# Reading substitutions in an antibody against the TBC1D8B GRAM domain

The target is the GRAM domain of human TBC1 domain family member 8B: LKFEKCFGLPEKEKLVTYYSCSYWKGRVPCQGWLYLSTNFLSFYSFLLGSEIKLIISWDEVSKLEKTS

The starting binder is an antibody Fv: VH: EVQLLESGGGLVQPGGSLRLSCAASGFTFSDADMSWVRQAPGKGLEWVSSIYAVNNKTYYADSVKGRFTISRDNSKNTLYLQMNSLRAEDTAVYYCARMNYINIEGPRGDNVWGQGTTVTVSS VL: QAVLTQPASLSASPGASASLTCTLRSGIDVEYKSIYWYQQKPGSPPQYLLRYLNNTFKQQGSGVPSRFSGSKDASANAGILLISGLQSEDEADYYCMIQHNRRLVFGGGTKLTVL

A model of the two together, with the target as the first chain:
């Protein structure tokens, strides 16, 4: 599926890049994909029949840092 | 279960200072983005200040910048607002709020407000 | 020019629906903003109702009846709070809010009268 359809975003939202990464739900790592687009930071994971979708607007993000 | 309880309001003369506190419980305070929002008598809601959990970055409304300071003490689960050089137009009920900007279902996704504390700036 | 504009008042009959609008100023595209809605009754703090980005990303506040829902009218550049099956306790002030440039911006509020 196209990136914007996966997250219900307008077609004009442009994908800049994406990374394979994990989102930690408590102590459980959820392996998935992190998408950087013009207005949003979005995450998708699909493991063992479970779908996780997260989104945050760049306006709601104060700082991004790379950590180990 | 999530609770916010403001305190420290009162009557103060123009030019005076007050420190508001907001005691938090029922959630991991150190992970939360927090805001102060005020409401003058008979008026609408006005954002005052926010502090973001990730980097403790702070932001202020133009009307309070340079006079008010938001801070937090994660060891005490407490948010603060230091208000200096108070003016009559600062008279309002001050609310502490936990803001959740990540679109999560269930109670963790809620924005939560305290009951408010009243600040009156009058001669 | 205000960032968010809400009508000052709205009246509707019990059992009917009310559609409360929150219009963003030119230059801010509603399709890219999560719209937050709050209810406030006299003498009480605001209560969180819901937020709405789109049908994929929306969140109903805990304990908020399903008759409250969010949507958007892109052609009007507006967020919408729909209250169906109006009850007398729905009489209150309603505020919308967005985050813009790291700042929170509230609308001026709409006083809903149920009569």
């Amino acid at each position: 599926l196209k990136f914007e359809k996966c997250f219900g975003l307008p077609e004009k939202e442009k994908l800049v890049t994406y990374y394979s990464c994990s989102y930690w739900k408590g102590r459980v790592p959820c392996q998935g994909w992190l998408y950087l687009s013009t207005n949003f930071l979005s995450f998708y994971s699909f493991l063992l029949g479970s779908e996780i979708k997260l989104i945050i607007s760049w306006d709601e993000v104060s700082k991004l840092e790379k950590t180990s | 279960e999530v609770q916010l309880l403001e305190s420290g309001g009162g009557l103060v003369q123009p030019g005076g200072s007050l420190r508001l506190s907001c005691a938090a419980s029922g959630f991991t305070f150190s992970d939360a983005d927090m805001s102060w929002v005020r409401q003058a008598p008979g008026k609408g809601l006005e954002w005052v200040s926010s502090i973001y959990a990730v980097n403790n970055k702070t932001y202020y409304a133009d009307s309070v910048k340079g006079r008010f300071t938001i801070s937090r003490d994660n060891s005490k689960n407490t948010l603060y607002l230091q208000m200096n050089s108070l003016r009559a137009e600062d008279t309002a009920v001050y609310y502490c709020a936990r803001m959740n900007y990540i679109n999560i279902e269930g109670p963790r996704g809620d924005n939560v407000w305290g009951q408010g504390t009243t600040v009156t700036v009058s001669s | 020019q205000a960032v968010l504009t809400q009508p000052a008042s709205l009246s509707a009959s019990p059992g009917a629906s009310a559609s409360l609008t929150c219009t963003l100023r030119s230059g801010i595209d509603v399709e890219y903003k999560s719209i937050y809605w709050y209810q406030q009754k006299p003498g009480s703090p605001p209560q969180y109702l819901l937020r709405y980005l789109n049908n994929t990303f929306k969140q109903q506040g805990s304990g908020v009846p399903s008759r409250f829902s969010g949507s958007k009218d892109a052609s009007a550049n507006a967020g919408i709070l729909l209250i169906s099956g109006l009850q007398s306790e729905d009489e209150a002030d309603y505020y919308c809010m967005i985050q813009h440039n790291r700042r929170l911006v509230f609308g001026g509020g709409t006083k809903l009268t149920v009569l």

The site includes the target's helical Phe7, loop residues Gly8 to Glu13, strand residues Phe40 and Lys53 to Ile56, and a polar loop running from Trp58 through Lys63. Binder residues are marked HC (heavy chain) or LC (light chain) and numbered sequentially along each chain; unmarked residues belong to the target. Every structure and binding verdict here comes from computation, not experiment.

Each mutant is built on the best design so far and compared with it.

## HC N55R + LC Q99V

HC Asn55 rests against Lys63, and LC Gln99 against Glu60. Is this pair of substitutions beneficial, detrimental, or neutral?

It is predicted to be neutral, so the starting design stays. HC Arg55 forms a salt bridge with Glu65 but sits near the positive Lys63, and these effects may cancel. LC Val99 still meets Glu60.

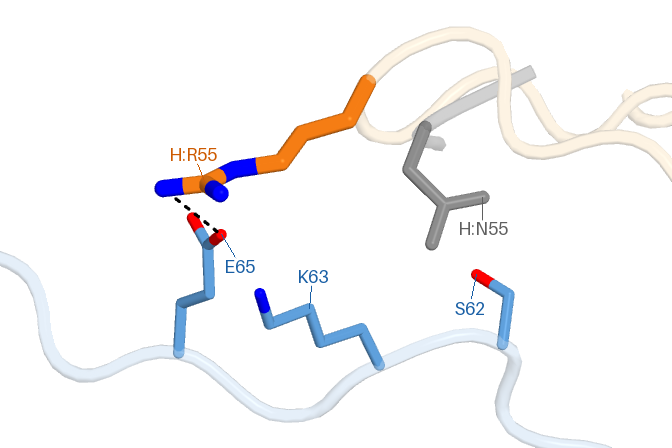
HC N55R near Ser62, Lys63 and Glu65, with the old side chain gray, the new one orange and target residues blue. The close-ups each come from a single predicted structure, whose polar contacts are dashed; a bond that most other predictions lack is treated as absent in the text.

## HC K57D + HC P107E + LC S34N

HC Lys57 grazes Ser62, LC Ser34 grazes Glu60, and HC Pro107 has no lasting contact. Would you expect these substitutions to destabilise the complex?

No, it is likely stabilised slightly, and all three are carried forward. HC Asp57 packs against Ser62 and forms a salt bridge with Lys63, while HC Glu107 finds no steady partner. Glu60 gains hydrogen bonds from LC Asn34 and HC Asn100 and a salt bridge with HC Arg108. Better polar matching may explain the gain, though no substitution is isolated.

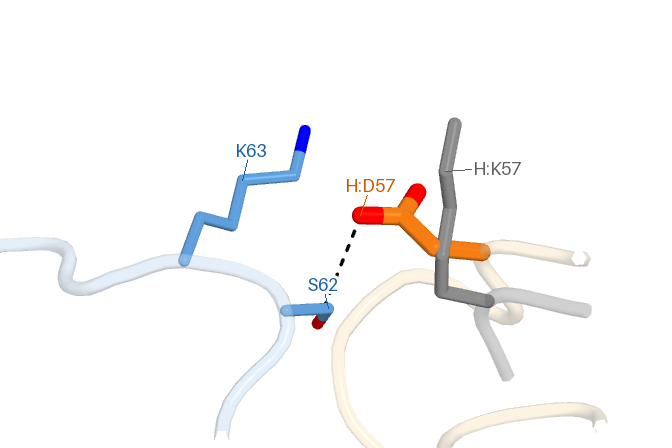
HC K57D beside target Ser62 and Lys63.

## LC K33Y

LC Lys33 forms a salt bridge with Asp59. What happens to binding with tyrosine here?

Binding probably stays level, and lysine is retained. The tyrosine lies against Asp59 and hydrogen-bonds to it, perhaps compensating for the lost charge pair.

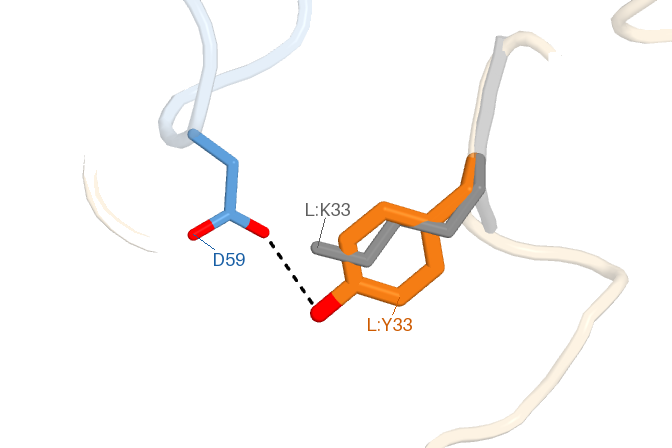
LC K33Y beside target Asp59.

## HC Y52N + HC V54R + LC Y36F

HC Tyr52 leans on Ser62, HC Val54 skims Ser62 and Lys63, and LC Tyr36 hydrogen-bonds to Glu60. Which label fits this mutant: beneficial, detrimental, or neutral?

Neutral is the prediction, and it is set aside. HC Asn52 hydrogen-bonds to Ser62, HC Arg54 has no stable contact, and LC Phe36 lacks the hydroxyl that bonded Glu60. New packing elsewhere, including HC Ile102 against Leu54, may offset the losses around Glu60.

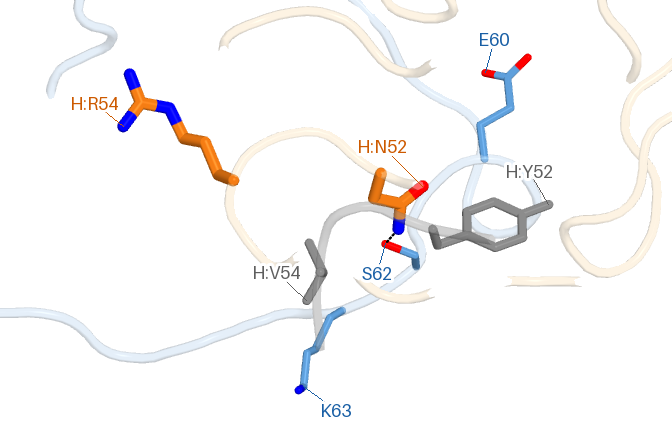
HC Y52N + HC V54R with target Glu60, Ser62 and Lys63.

## LC L53D

LC Leu53 nestles against Phe40 and Ile55. Would you expect aspartate to destabilise the complex?

Yes, the complex is likely destabilised severely, so leucine stays. The mutant cannot be placed reliably on the target, leaving its contacts unknown. A plausible cause is the cost of stripping water from a charge beside two hydrophobic side chains.

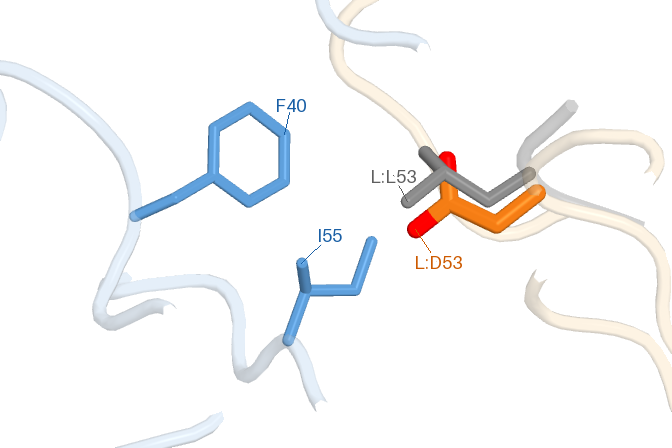
LC L53D with target Phe40 and Ile55.

## LC N54Q

LC Asn54 hydrogen-bonds to the backbone of Phe7 and Gly8 and sits against Gly8. What happens to binding when it becomes glutamine?

Binding probably deteriorates, and asparagine is kept. No dependable bound structure emerges. Glutamine offers the same amide one carbon farther out, which suggests that these backbone bonds need a precise reach.

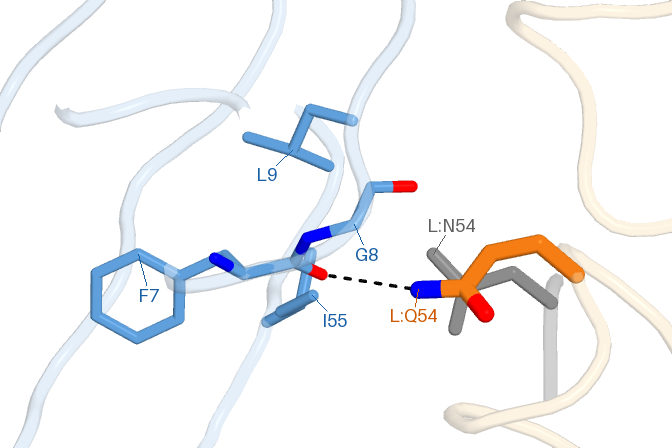
LC N54Q with target Phe7, Gly8, Leu9 and Ile55.

## HC Y59H + HC N100H

HC Tyr59 only brushes Ser62, while HC Asn100 hydrogen-bonds to the Glu60 backbone. Are two histidines beneficial, detrimental, or neutral?

They are computed to be neutral and are not adopted. HC His59 remains marginal, and HC His100 packs against Glu60 without the hydrogen bond, so that bond seems replaceable.

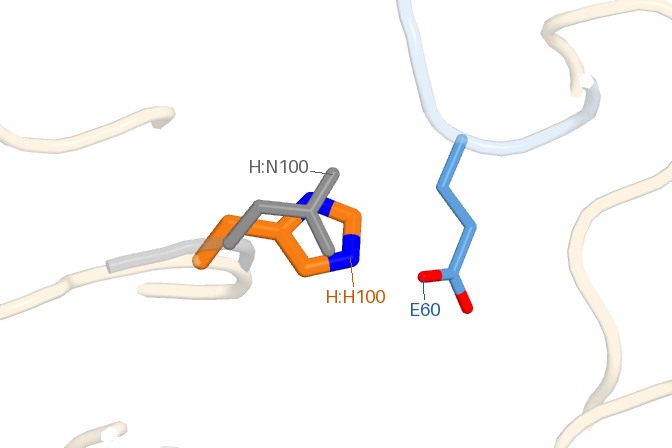
HC N100H beside target Glu60.

## LC T56W + LC F57K

LC Thr56 lightly touches Phe7, Gly8 and Lys53, while LC Phe57 lies against Phe7, Lys53, Leu54 and Ile55. Would you expect this pair to destabilise the complex?

Yes, a large destabilisation is predicted, and both are dropped. The model gives no trustworthy contacts. Exchanging an aromatic ring for a positive charge in a largely hydrophobic patch beside Lys53 is a likely cause, but the bulky tryptophan could also contribute.

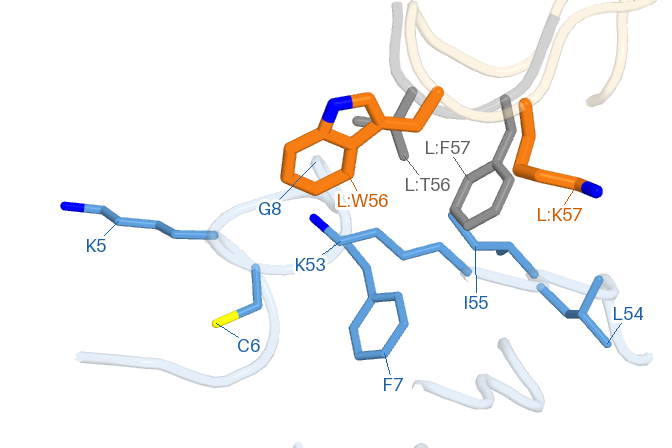
LC T56W + LC F57K with target Lys5 to Gly8 and Lys53 to Ile55.

## HC V54T + HC I104R

HC Val54 skims Ser62 and Lys63, and HC Ile104 skims Lys25 and Gly26. What happens to binding with both replaced?

Binding probably improves, making this the best design so far. The new residues touch the same neighbours just as lightly, so the contacts do not explain the gain.

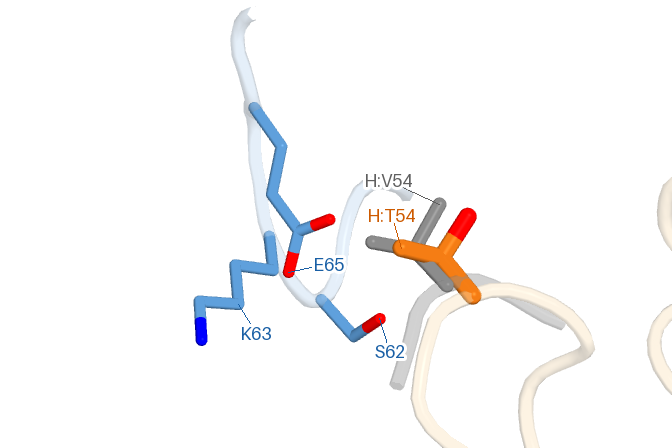
HC V54T with target Ser62, Lys63 and Glu65.

## LC Q99V + LC H100R

LC Gln99 rests against Glu60, and LC His100 just reaches Asp59. Would you call this pair beneficial, detrimental, or neutral?

It is predicted to be beneficial, and both are carried forward. Their own contacts are unchanged, while LC Tyr36 gains packing against Glu60. Positive charge near this acidic loop may help, although no new salt bridge appears. LC Q99V also occurred in a neutral mutant, which hints at the arginine without isolating it.

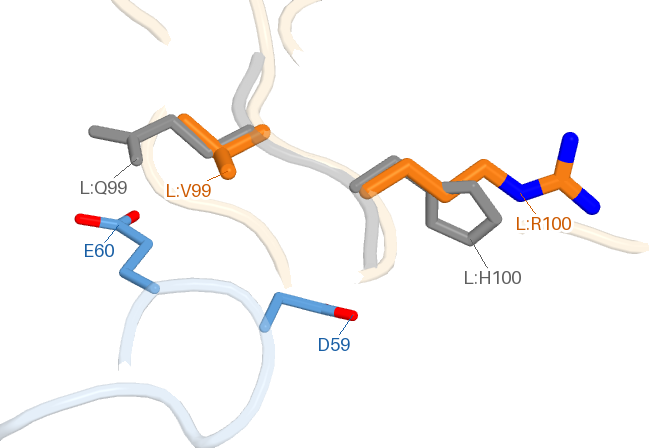
LC Q99V + LC H100R beside target Asp59 and Glu60.

## LC V99N + LC R102K

LC Val99 touches Glu60. LC Arg102 hydrogen-bonds to the backbone of Trp58 and Asp59 and lies along Val61 and Ser62. Would you expect these substitutions to destabilise the complex?

No, stability likely stays the same, and neither is kept. LC Asn99 still meets Glu60. LC Lys102 preserves arginine's contacts and adds a bond to the Val61 backbone, apparently filling the same role.

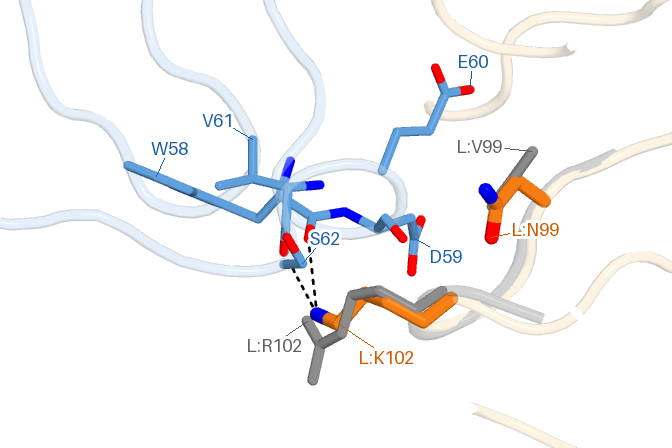
LC V99N + LC R102K with target Trp58 to Ser62.

## HC R104Y + LC T56F

HC Arg104 grazes Lys25 and Gly26, and LC Thr56 grazes Phe7, Gly8 and Lys53. What happens to binding when both become aromatic?

Binding probably stays level, so the best design so far stands. HC Tyr104 packs against Gly26 and pairs with its backbone, while LC Phe56 settles against Phe7 and Gly8. Extra contacts need not mean stronger predicted binding.

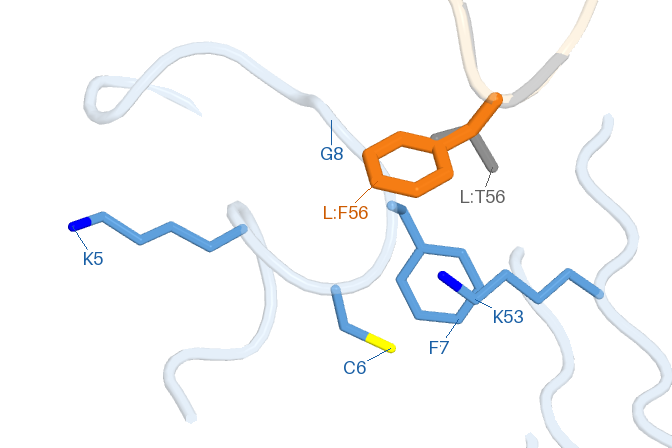
LC T56F with target Lys5 to Gly8 and Lys53.

## HC Y52R + LC R102N

HC Tyr52 leans on Ser62, and LC Arg102 engages Trp58, Asp59, Val61 and Ser62. Is this mutant beneficial, detrimental, or neutral?

The prediction is detrimental, and it is discarded. HC Arg52 still meets Ser62 and hydrogen-bonds to the backbone of Asp59 and Val61, while LC Asn102 scarcely reaches Asp59. LC Asn101 also loses its bond to Asp59. The new arginine may displace the light chain from this loop, though either substitution could be responsible.

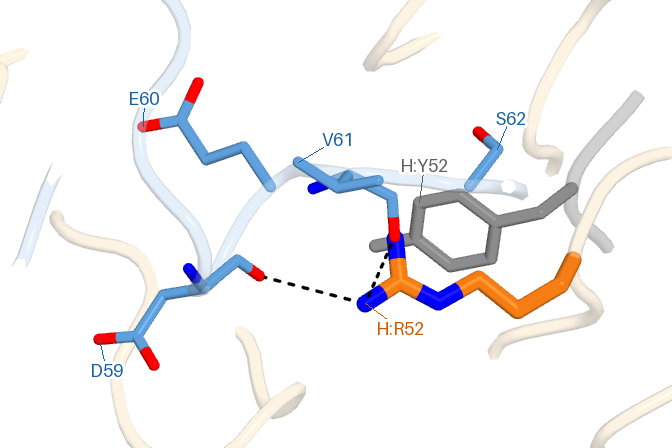
HC Y52R with target Asp59 to Ser62.

## LC N54L + LC N101R

LC Asn54 bonds to the backbone of Phe7 and Gly8, and LC Asn101 uses its own backbone to bond Asp59. Would you expect replacing them to destabilise the complex?

Yes, it is likely destabilised greatly, and both asparagines stay. No reliable binding arrangement is found. Leucine's side chain cannot hydrogen-bond, which fits the setback with LC N54Q, but LC N101R may add to the damage.

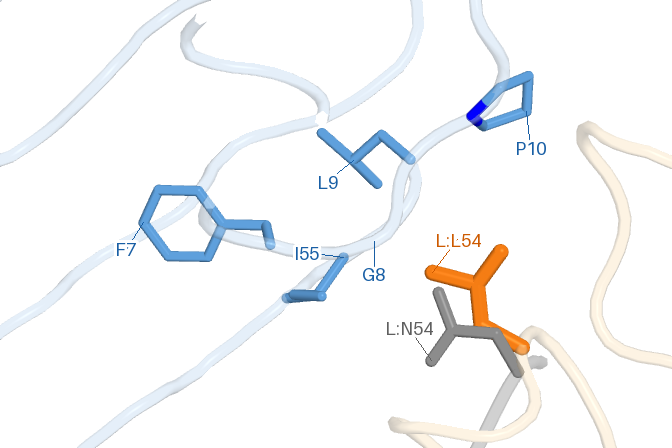
LC N54L with target Phe7 to Pro10 and Ile55.

## HC G106L

HC Gly106 makes only glancing contact with Tyr23 and Leu54. What happens to binding when the binder carries leucine here?

Binding probably improves, and the substitution is kept. The leucine has no persistent target contact, but HC Tyr101 gains packing against Ile56 and Glu60, and HC Asn103 forms a backbone-to-backbone hydrogen bond with Ile55. Replacing flexible glycine may favour a loop shape that fits the target strand.

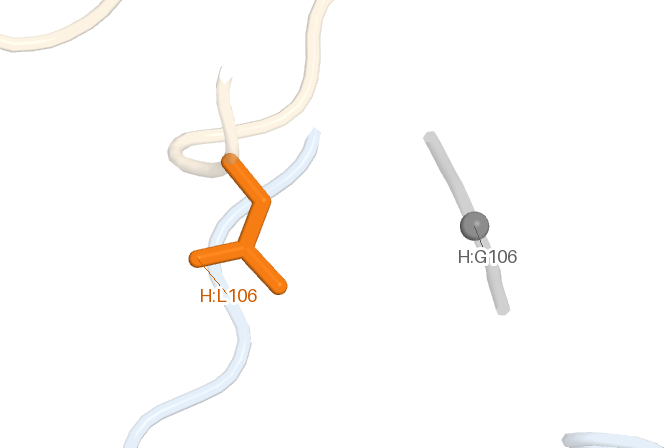
HC G106L, with the old binder laid onto the new pose and no target residue close enough to draw.

## LC E31A

LC Glu31 rests on Pro10. Is trimming it to alanine beneficial, detrimental, or neutral?

It is modelled as neutral, and glutamate remains. Alanine hardly reaches Pro10, suggesting that this packing contributes little.

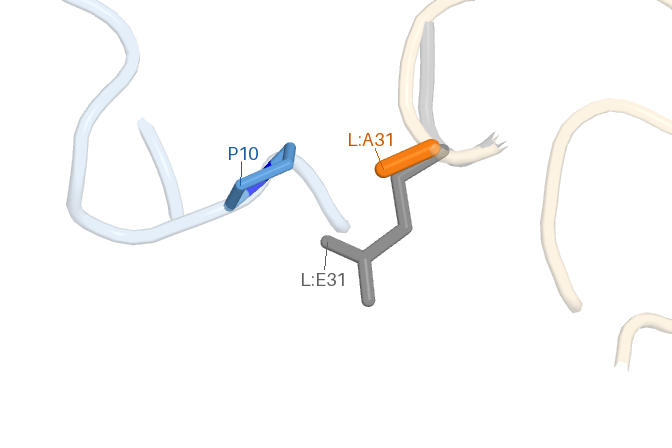
LC E31A beside target Pro10.

## HC T54V + LC R102N

HC Thr54 brushes Ser62 and Lys63, while LC Arg102 engages Trp58, Asp59, Val61 and Ser62. Would you expect this pair to destabilise the complex?

No, stability is likely unchanged, and neither is adopted. HC Val54 grazes Glu65, and LC Asn102 hydrogen-bonds to the backbone of Asp59 and Val61. Asparagine can evidently serve here, which casts suspicion on HC Y52R in the earlier pairing, although the backgrounds differ.

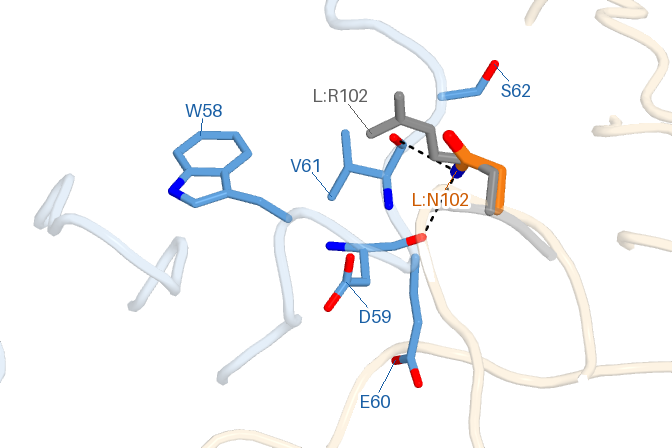
LC R102N with target Trp58 to Ser62.

## HC T54V + LC E31A

HC Thr54 lies at the fringe of Ser62 and Lys63, and LC Glu31 touches Pro10. What happens to binding with these substitutions together?

Binding probably stays level, and the mutant is set aside. HC Val54 holds no steady contact, and LC Ala31 only skims Pro10. Since LC E31A alone is also neutral, the threonine seems dispensable, hinting that HC I104R mattered more in their shared gain.

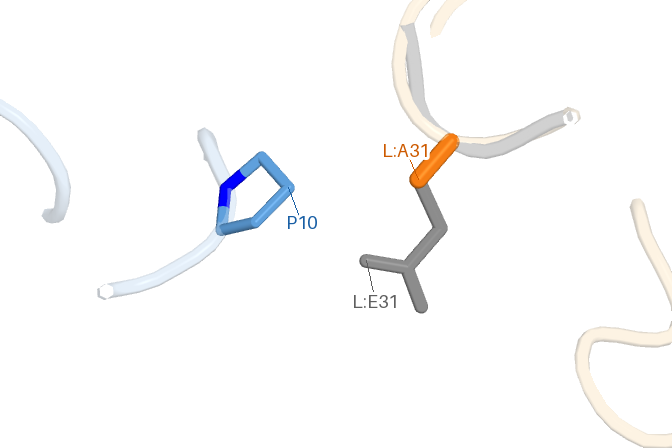
LC E31A in the paired mutant, beside target Pro10.

## The best design and what the target wants

The best design overall carries HC V54T + K57D + I104R + G106L + P107E and LC S34N + Q99V + H100R: VH: EVQLLESGGGLVQPGGSLRLSCAASGFTFSDADMSWVRQAPGKGLEWVSSIYATNNDTYYADSVKGRFTISRDNSKNTLYLQMNSLRAEDTAVYYCARMNYINRELERGDNVWGQGTTVTVSS VL: QAVLTQPASLSASPGASASLTCTLRSGIDVEYKNIYWYQQKPGSPPQYLLRYLNNTFKQQGSGVPSRFSGSKDASANAGILLISGLQSEDEADYYCMIVRNRRLVFGGGTKLTVL

It is predicted to bind far better than the start, with moderate confidence in the modelled interface.

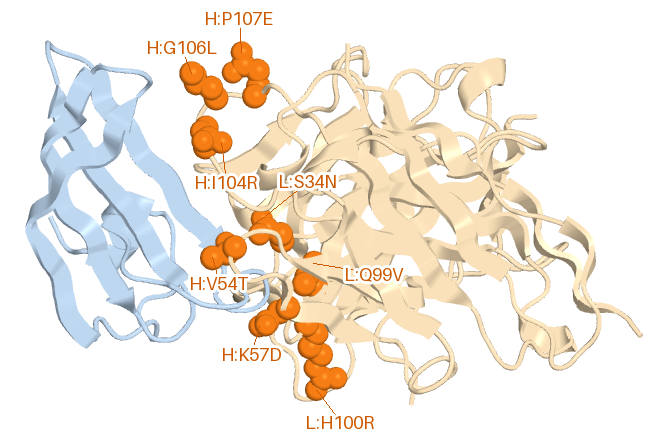
The whole final complex, with the target pale blue, the binder pale orange and side chains that differ from the start as orange spheres.

The predictions favour hydrophobic side chains against Phe7, Phe40 and Ile55, supplied by LC Leu53 and LC Phe57, and a short amide at LC position 54 for the backbone of Phe7 and Gly8. Every large predicted loss involves this light-chain loop. LC Tyr32 also packs broadly, including against Pro10 and Phe40, but is never varied.

Along Trp58 to Lys63, they favour polar partners: hydrogen-bond donors such as LC Asn34 for Glu60, lysine or tyrosine at LC position 33 for Asp59, and arginine, lysine or asparagine at LC position 102 for the backbone. HC Asp57 near Lys63, LC Arg100 near Asp59 and HC Arg104, which ends up bonding Tyr23, each belong to a favourable combination. Leucine at HC position 106 helps on its own, probably through loop shape.

The predictions argue against charge in the hydrophobic patch, against lengthening or removing the amide of LC Asn54 and, more tentatively, against arginine at HC position 52.